Substitutions in a nanobody modelled against a Mesorhizobium DUF982 protein

The starting design is a nanobody (VHH) that sets all three of its CDR loops against a largely helical face of its target, a DUF982 domain-containing protein from an unclassified Mesorhizobium. All structures and binding effects described here are computed, not measured.

Target sequence: MAGDLDTKRWKSYVRVELGGRDNRINIPSTRAAAECLLRSWPTEWGPRHKQAREACIAVLKGEQPPEFARQAFVEAAREAGILVVGVFPG

Starting binder sequence: EVQLVESGGGVVQPGRSLRLSCAASGFTFSIYSMHWVRQAPGKGLEWIGNIFFETSTRYNPSLKSLVTISRDDSTNTLYLQMNSLRAEDTAIYYCARQDLAEPEKIYWGKGTLVTVSS

Folding the sequences together gives this model.
Amino acid sequence: MAGDLDTKRWKSYVRVELGGRDNRINIPSTRAAAECLLRSWPTEWGPRHKQAREACIAVLKGEQPPEFARQAFVEAAREAGILVVGVFPG
Amino acid sequence: EVQLVESGGGVVQPGRSLRLSCAASGFTFSIYSMHWVRQAPGKGLEWIGNIFFETSTRYNPSLKSLVTISRDDSTNTLYLQMNSLRAEDTAIYYCARQDLAEPEKIYWGKGTLVTVSS
Repeated sequence: MAGDLDTKRWKSYVRVELGGRDNRINIPSTRAAAECLLRSWPTEWGPRHKQAREACIAVLKGEQPPEFARQAFVEAAREAGILVVGVFPG
Repeated sequence: EVQLVESGGGVVQPGRSLRLSCAASGFTFSIYSMHWVRQAPGKGLEWIGNIFFETSTRYNPSLKSLVTISRDDSTNTLYLQMNSLRAEDTAIYYCARQDLAEPEKIYWGKGTLVTVSS
């Protein structure tokens, strides 16, 4: 209950591989996802990347729930081939 | 209406410090990457750095030891702290807003002149 005050954090992390198998990070929130999309993306930007940026904005403005950005970010990571598959409970 | 208004410029002696402000209005400040850029007389634009969210900063490597960028999202204000000013720091200083969804879209402020002179 007290841990739910941050409506922008995700219930489970998304793990991505930013420069090889030894450069993996956990993305825990819409803000972290936006930073990753803009500052750390290791590939050319495809249409899912744009959709993820738009989803992050919608969540940060309070127009959509955090899960909206999480799902869009997963699709961008899959498109880029950097999504680390597995179960990462939050 | 989107507005970016820089302030804090003026004439300052070499070796002194100066803090510039950029007051933002007309948009949700907290979700934009904000930049400082300067243009010395007769020169091209020189990127100083940016800040995305309150702690995510990057700097031009040649200026990194001399400048600090910060933001206060509660007052919609971007700051540039400059230390140990030299004559070559004389320039018009601009803040700029970078859109998250379309990062090539840059909205520029009007600029504030800093003159470093004895």

Residues are numbered sequentially along each chain, not by an antibody scheme. In CDR1, Ile31 rests against target Leu60 and Lys61. In CDR2, Phe52 and Phe53 together cover target Arg31, Ala34, Glu35 and Leu38, while the binder's Asn50, Ser56 and Arg58 hydrogen-bond to target Arg39. In CDR3, Leu100 lies against target Ala34, Leu38 and Ile57, Ala101 against target Glu54, and Pro103 against target Leu38 and Trp45. The binder backbone at positions 100 and 101 hydrogen-bonds to target Arg53. Each candidate is made from, and compared with, the best design so far, called the incumbent.

(1) The binder bearing S56L, in CDR2, is predicted to engage the target less tightly than the starting design does. Ser56 hydrogen-bonds to target Glu35 and Arg39, whereas the leucine candidate cannot be placed reliably on the target. Leucine has no polar side-chain group, which probably suits these charged neighbours poorly. The starting design remains the incumbent.

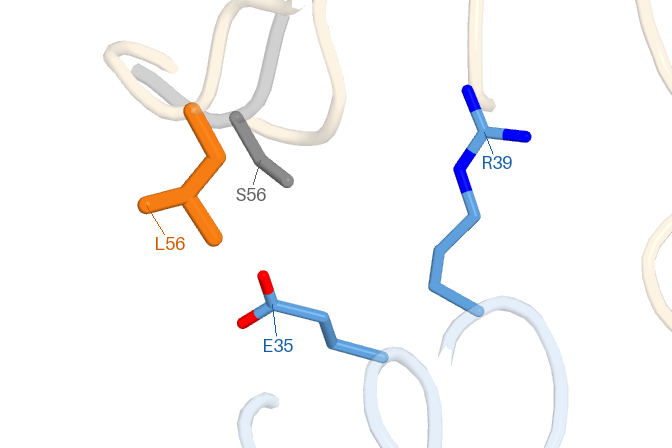
S56L beside target Glu35 and Arg39, with the old side chain in gray, the new one in orange and target residues in blue. Here and below, any dashes link polar atoms that lie close in one sampled model; only those that persist from model to model count as bonds in the text.

(2) Predicted binding deteriorates after S56F and R58Q, both in CDR2. The pair removes the serine hydroxyl and an arginine that lies against target Arg39 and bonds to its backbone. No dependable model of the complex results, so the loss cannot be divided between the substitutions. Neither is kept.

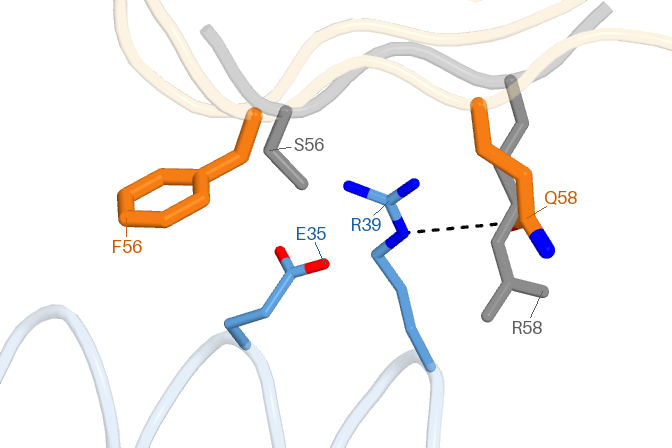
S56F and R58Q with target Glu35 and Arg39.

(3) With S33V in CDR1, predicted binding goes up sharply. Ser33 has no consistent contact with the target, and Val33 only grazes target Leu38. Meanwhile, binder Leu100 loses contact with target Ala34, and binder Pro103 with target Leu38. These contacts do not explain so large a gain, although valine may provide a less polar environment beside the target leucine or steady the binder's loops. This candidate becomes the incumbent.

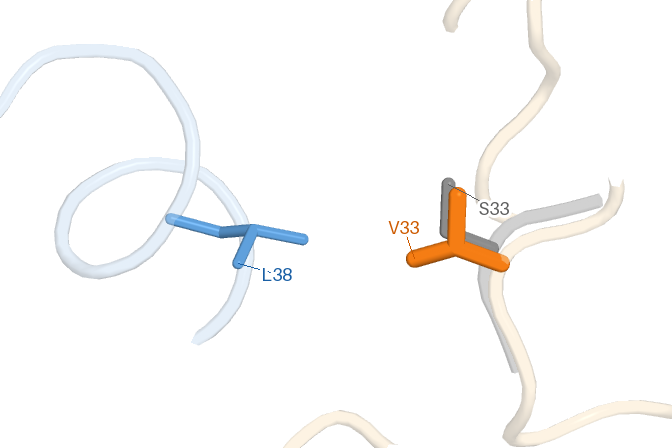
S33V with target Leu38.

(4) A candidate with S56N and R58Q in CDR2 is expected to come out level with the incumbent. Asn56 keeps the serine's hydrogen bonding to target Arg39 and also leans against it. Gln58 hydrogen-bonds to the same target residue and removes the positive charge that Arg58 holds near it. This plausible chemistry yields no evident net gain, and the incumbent stands.

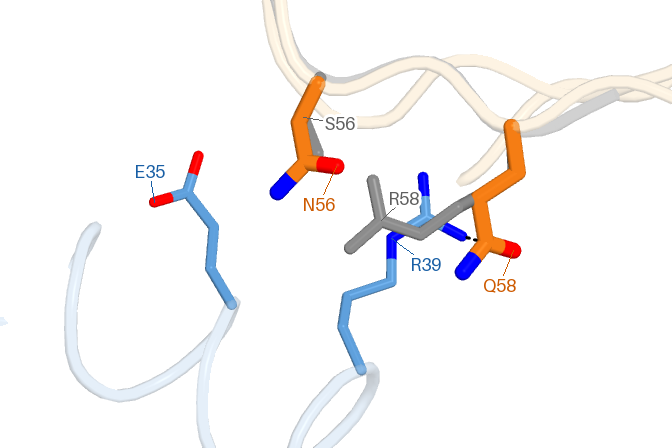
S56N and R58Q with target Glu35 and Arg39.

(5) For the F52G variant, in CDR2, the prediction is much weaker binding. The Phe52 ring spans target Ala34, Glu35 and Leu38, and without it the binder finds no convincing position on the target. Glycine probably leaves this stretch of helix uncovered and may also loosen the loop. Phe52 is retained.

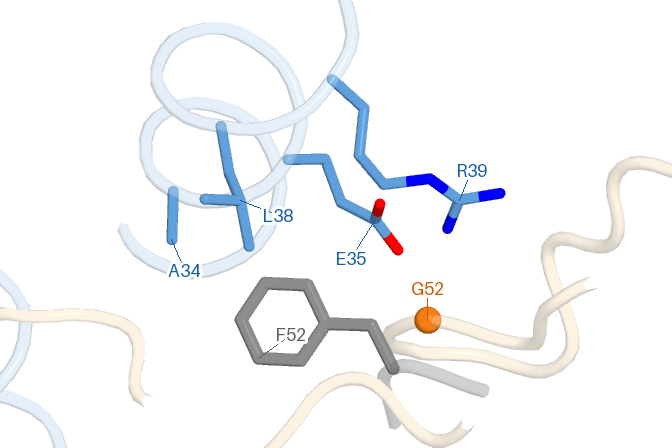
F52G with target Ala34, Glu35, Leu38 and Arg39.

(6) The binder bearing R58Y in CDR2 and A101S in CDR3 is predicted to engage the target less tightly than the incumbent does. Tyr58 stays against target Arg39 without the charge repulsion and hydrogen-bonds to target Glu35. Ser101 keeps the backbone bond to target Arg53 but leaves target Glu54. Elsewhere in the binder, Asn50 and the Ser56 backbone lose their bonds to target Arg39, and Phe52 parts from target Ala34. These losses may outweigh the packing that binder Leu100 and Pro103 regain, but neither substitution can be blamed alone. Both are dropped.

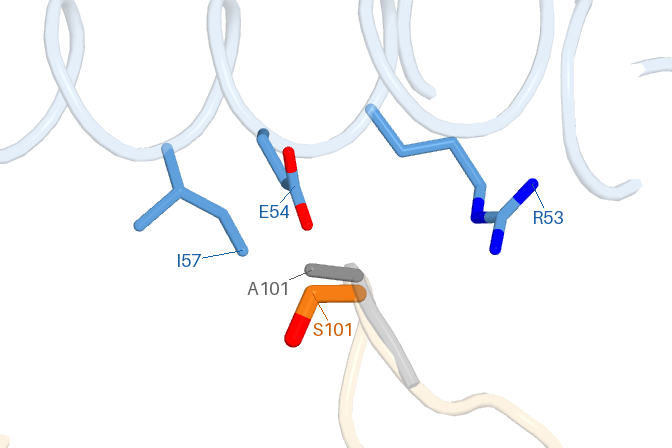
A101S with target Arg53, Glu54 and Ile57.

(7) Computed binding deteriorates severely after D99R in CDR3. Asp99 only brushes target Ile57, yet the arginine candidate has no well-defined binding position. So light a contact does not account for the loss. The reversed charge or added length may disturb the loop, and Asp99 stays.

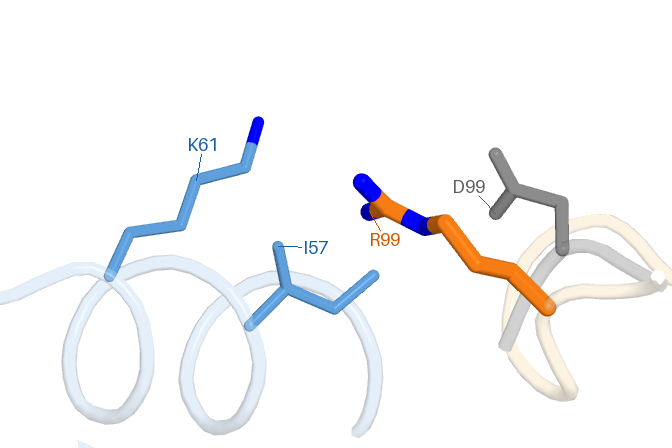
D99R, overlaid on the earlier design's pose, with target Ile57 and Lys61.

(8) With F53Y in CDR2 and L100W in CDR3, predicted binding goes down steeply. In the incumbent, Phe53 contacts target Arg31, Ala34, Glu35 and Leu60, and Leu100 sits against target Leu38 and Ile57. The candidate yields no trustworthy complex. Either the added hydroxyl or the bulky indole could disrupt this packing, and neither is carried forward.

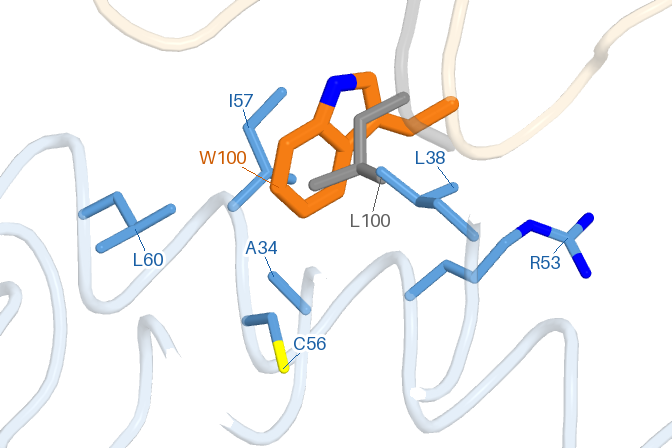
L100W with target Ala34, Leu38, Arg53, Cys56, Ile57 and Leu60.

(9) A candidate with T57K in CDR2 and L100Q in CDR3 is expected to come out far behind the incumbent. Thr57 only skims target Arg39, whereas Leu100 occupies a hydrophobic patch on the target. The new contacts cannot be assigned with confidence. A polar amide on that patch is a likely cost, though a lysine near the target arginine could also contribute. The incumbent is unchanged.

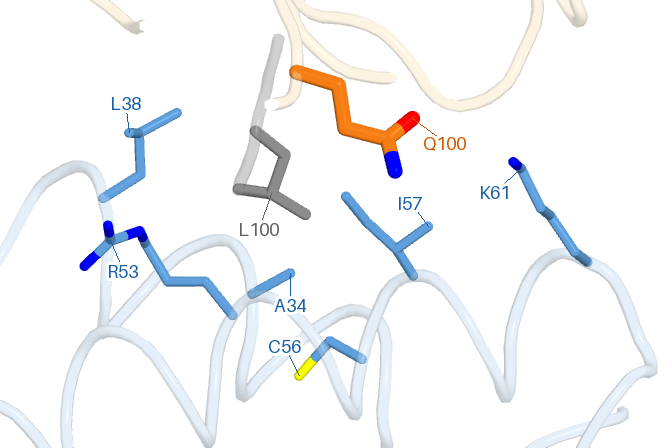
L100Q, overlaid on the earlier design's pose, with target residues including Ala34, Leu38, Arg53 and Ile57.

(10) For the A101D variant, in CDR3, the prediction is weaker binding. The backbone bond to target Arg53 survives, but the residue's packing shifts from target Glu54 to target Ile57. Repulsion between the aspartate and the target glutamate is a possible cause. Binder Leu100 and Pro103 regain contact with target Ala34 and Leu38, respectively, without rescuing the candidate, so Ala101 stays.

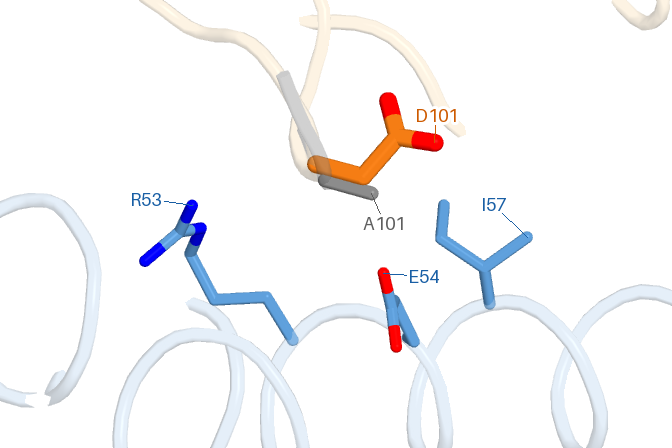
A101D with target Arg53, Glu54 and Ile57.

(11) The binder bearing S56R in CDR2 and L100W in CDR3 is predicted to engage the target far less tightly than the incumbent does. Arginine puts a positive charge where serine bonds to target Arg39, and tryptophan enlarges the side chain facing target Leu38 and Ile57. No reliable arrangement emerges, and the pair is discarded. Tryptophan is also present in candidate 8, which casts suspicion on it without isolating its effect.

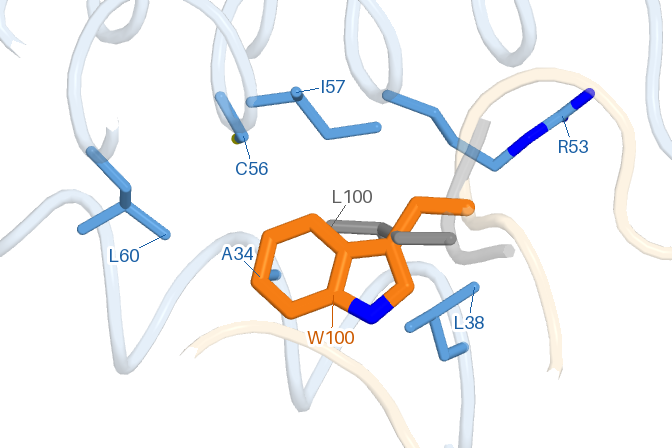
L100W with target Ala34, Leu38, Arg53, Cys56, Ile57 and Leu60.

(12) Modelled binding deteriorates greatly after L100Y in CDR3. Leucine lies against target Leu38 and Ile57 with its backbone bonded to target Arg53, while the tyrosine candidate's placement is uncertain. One reading is that this nonpolar site offers no room or no partner for the tyrosine hydroxyl. The incumbent stands.

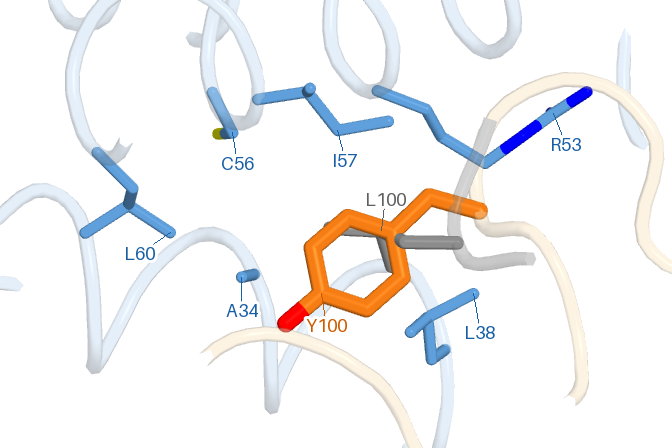
L100Y with target Ala34, Leu38, Arg53, Cys56, Ile57 and Leu60.

(13) With S56N alone, predicted binding goes down. Asn56 preserves the hydrogen bonding to target Arg39 and adds packing against it, so the contacts give no clear reason. Because candidate 4 is level with the same incumbent, R58Q appears to offset the cost of asparagine there. Ser56 is retained.

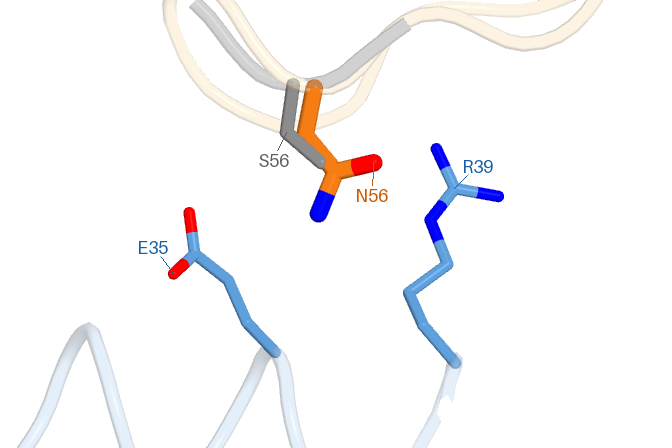
S56N with target Glu35 and Arg39.

(14) A candidate with S56E is expected to come out far behind the incumbent. Glu56 keeps the backbone bond to target Arg39 but loses the side-chain bond, and it presses its negative charge close to target Glu35. Binder Phe52 also shifts from target Leu38 to target Arg39, while binder Val33 and Pro103 close in on that leucine. Glutamate might seem a natural partner for the target arginine, but repulsion from the neighbouring acid probably dominates. It is not kept.

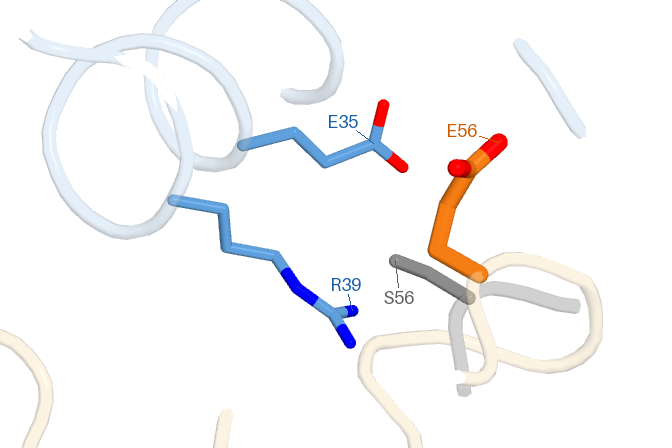
S56E with target Glu35 and Arg39.

(15) For the variant with F53W and S56T, both in CDR2, the prediction is weaker binding. Trp53 gains a hydrogen bond to target Glu35 but loses contact with target Ala34. Thr56, despite its hydroxyl, makes only glancing contact with target Glu35 and Arg39. The loss of the serine's hydrogen bonds may outweigh the new one and some added packing by binder Phe52 and Pro103, though the substitutions cannot be judged separately. Both are set aside.

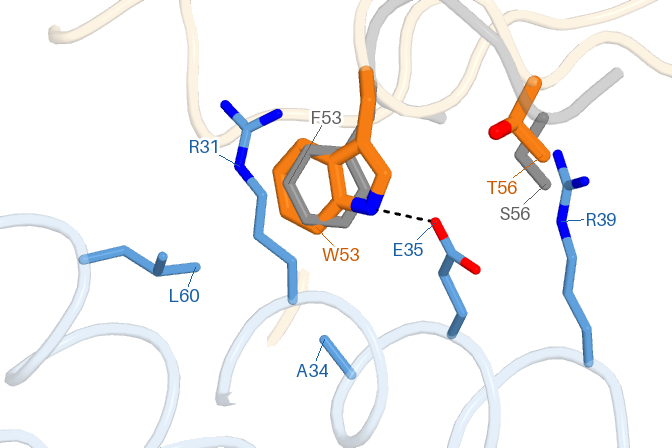
F53W and S56T with target Arg31, Ala34, Glu35, Arg39 and Leu60.

(16) The binder bearing F53R in CDR2 and E102Q in CDR3 is predicted to engage the target much less tightly than the incumbent does. The first replaces a ring lying against target Arg31 and Leu60 with a flexible cation. The second removes the charge behind a salt bridge to target Lys50. Either could explain why no credible complex forms in the model, and the incumbent holds.

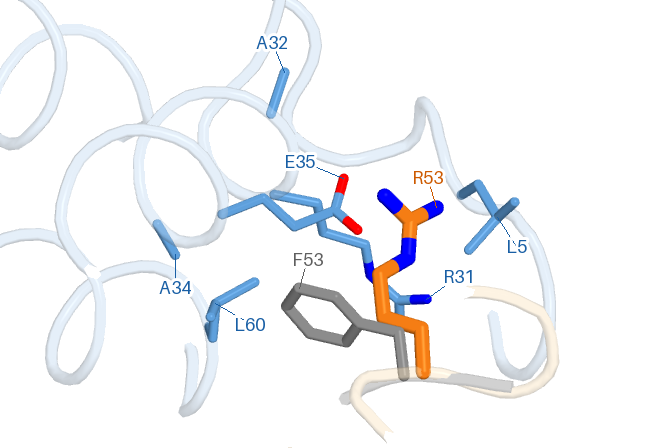
F53R, overlaid on the earlier design's pose, with target residues including Leu5, Arg31, Ala34, Glu35 and Leu60.

(17) Predicted binding improves after L100F and A101S, both in CDR3. Phe100 keeps the leucine's contacts and extends its packing to target Ala34, Leu37 and Arg53. Ser101 retains the backbone bond to target Arg53 and rests against both that residue and target Glu54. Binder Ile31 now reaches target Ile57, while binder Pro103 leaves target Trp45. Fuller coverage of the hydrophobic patch is a plausible cause, although this comparison credits only the pair. The candidate becomes the incumbent.

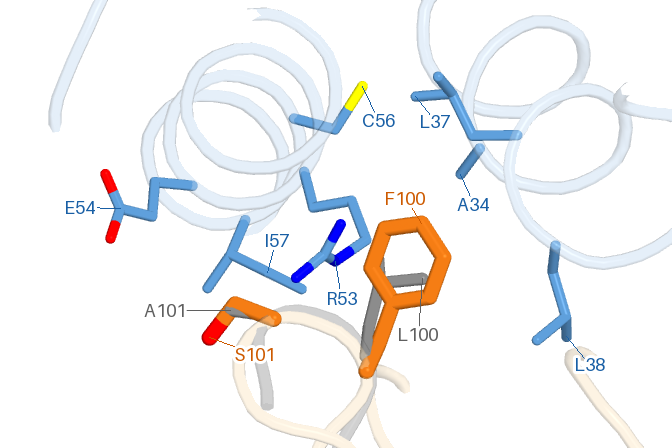
L100F and A101S with target Ala34, Leu37, Leu38, Arg53, Glu54, Cys56 and Ile57.

(18) With S101A, which restores alanine in CDR3, predicted binding goes up. Both residues bond through the backbone to target Arg53 and lie against target Arg53 and Glu54, so the contacts do not distinguish them. The serine hydroxyl may shed water without gaining a partner. This candidate becomes the incumbent, and because it differs from candidate 3 only by L100F, it assigns the preceding gain to phenylalanine.

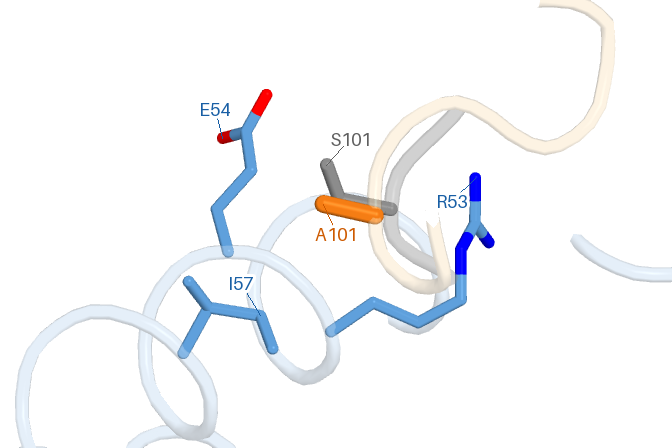
S101A with target Arg53, Glu54 and Ile57.

The best design overall is candidate 18, which carries S33V and L100F. It is predicted to bind far better than the starting design, and its interface is modelled with confidence.

Final binder sequence: EVQLVESGGGVVQPGRSLRLSCAASGFTFSIYVMHWVRQAPGKGLEWIGNIFFETSTRYNPSLKSLVTISRDDSTNTLYLQMNSLRAEDTAIYYCARQDFAEPEKIYWGKGTLVTVSS

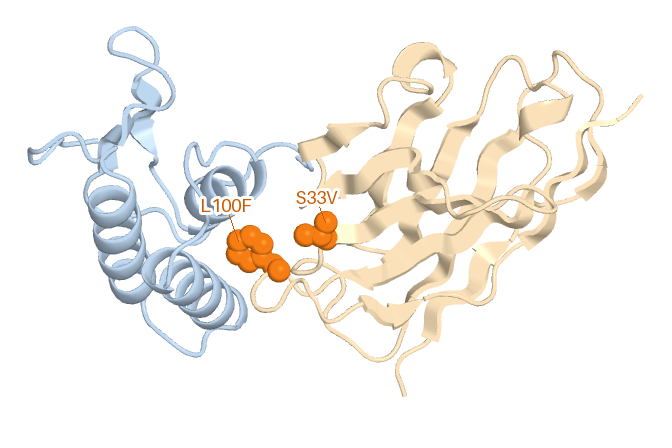
The final complex, with the target in pale blue, the binder in pale orange and the side chains that differ from the start, Val33 and Phe100, as orange spheres.

The predictions favor a binder that covers the target's hydrophobic helical surface with nonpolar side chains. Phenylalanine is the best residue tried at binder position 100, where it meets target Ala34, Leu37, Leu38, Arg53 and Ile57. The binder's Phe52, Phe53 and Ile31 extend that cover, and valine is strongly preferred to serine at position 33 despite little direct contact. The polar side of the interface centres on target Arg39, which is held by binder Asn50, Ser56 and Arg58. Serine, small and able to hydrogen-bond, outperforms every single replacement tried at position 56. At binder position 101, whose backbone bonds to target Arg53, alanine is favored over serine and aspartate.

The predictions argue against removing the ring at binder position 52, putting an acid at 56 or 101, or introducing arginine at 99 or tyrosine at 100. Tryptophan or glutamine at 100 and replacements for Phe53 also look unfavorable, although the evidence for these comes only from paired substitutions.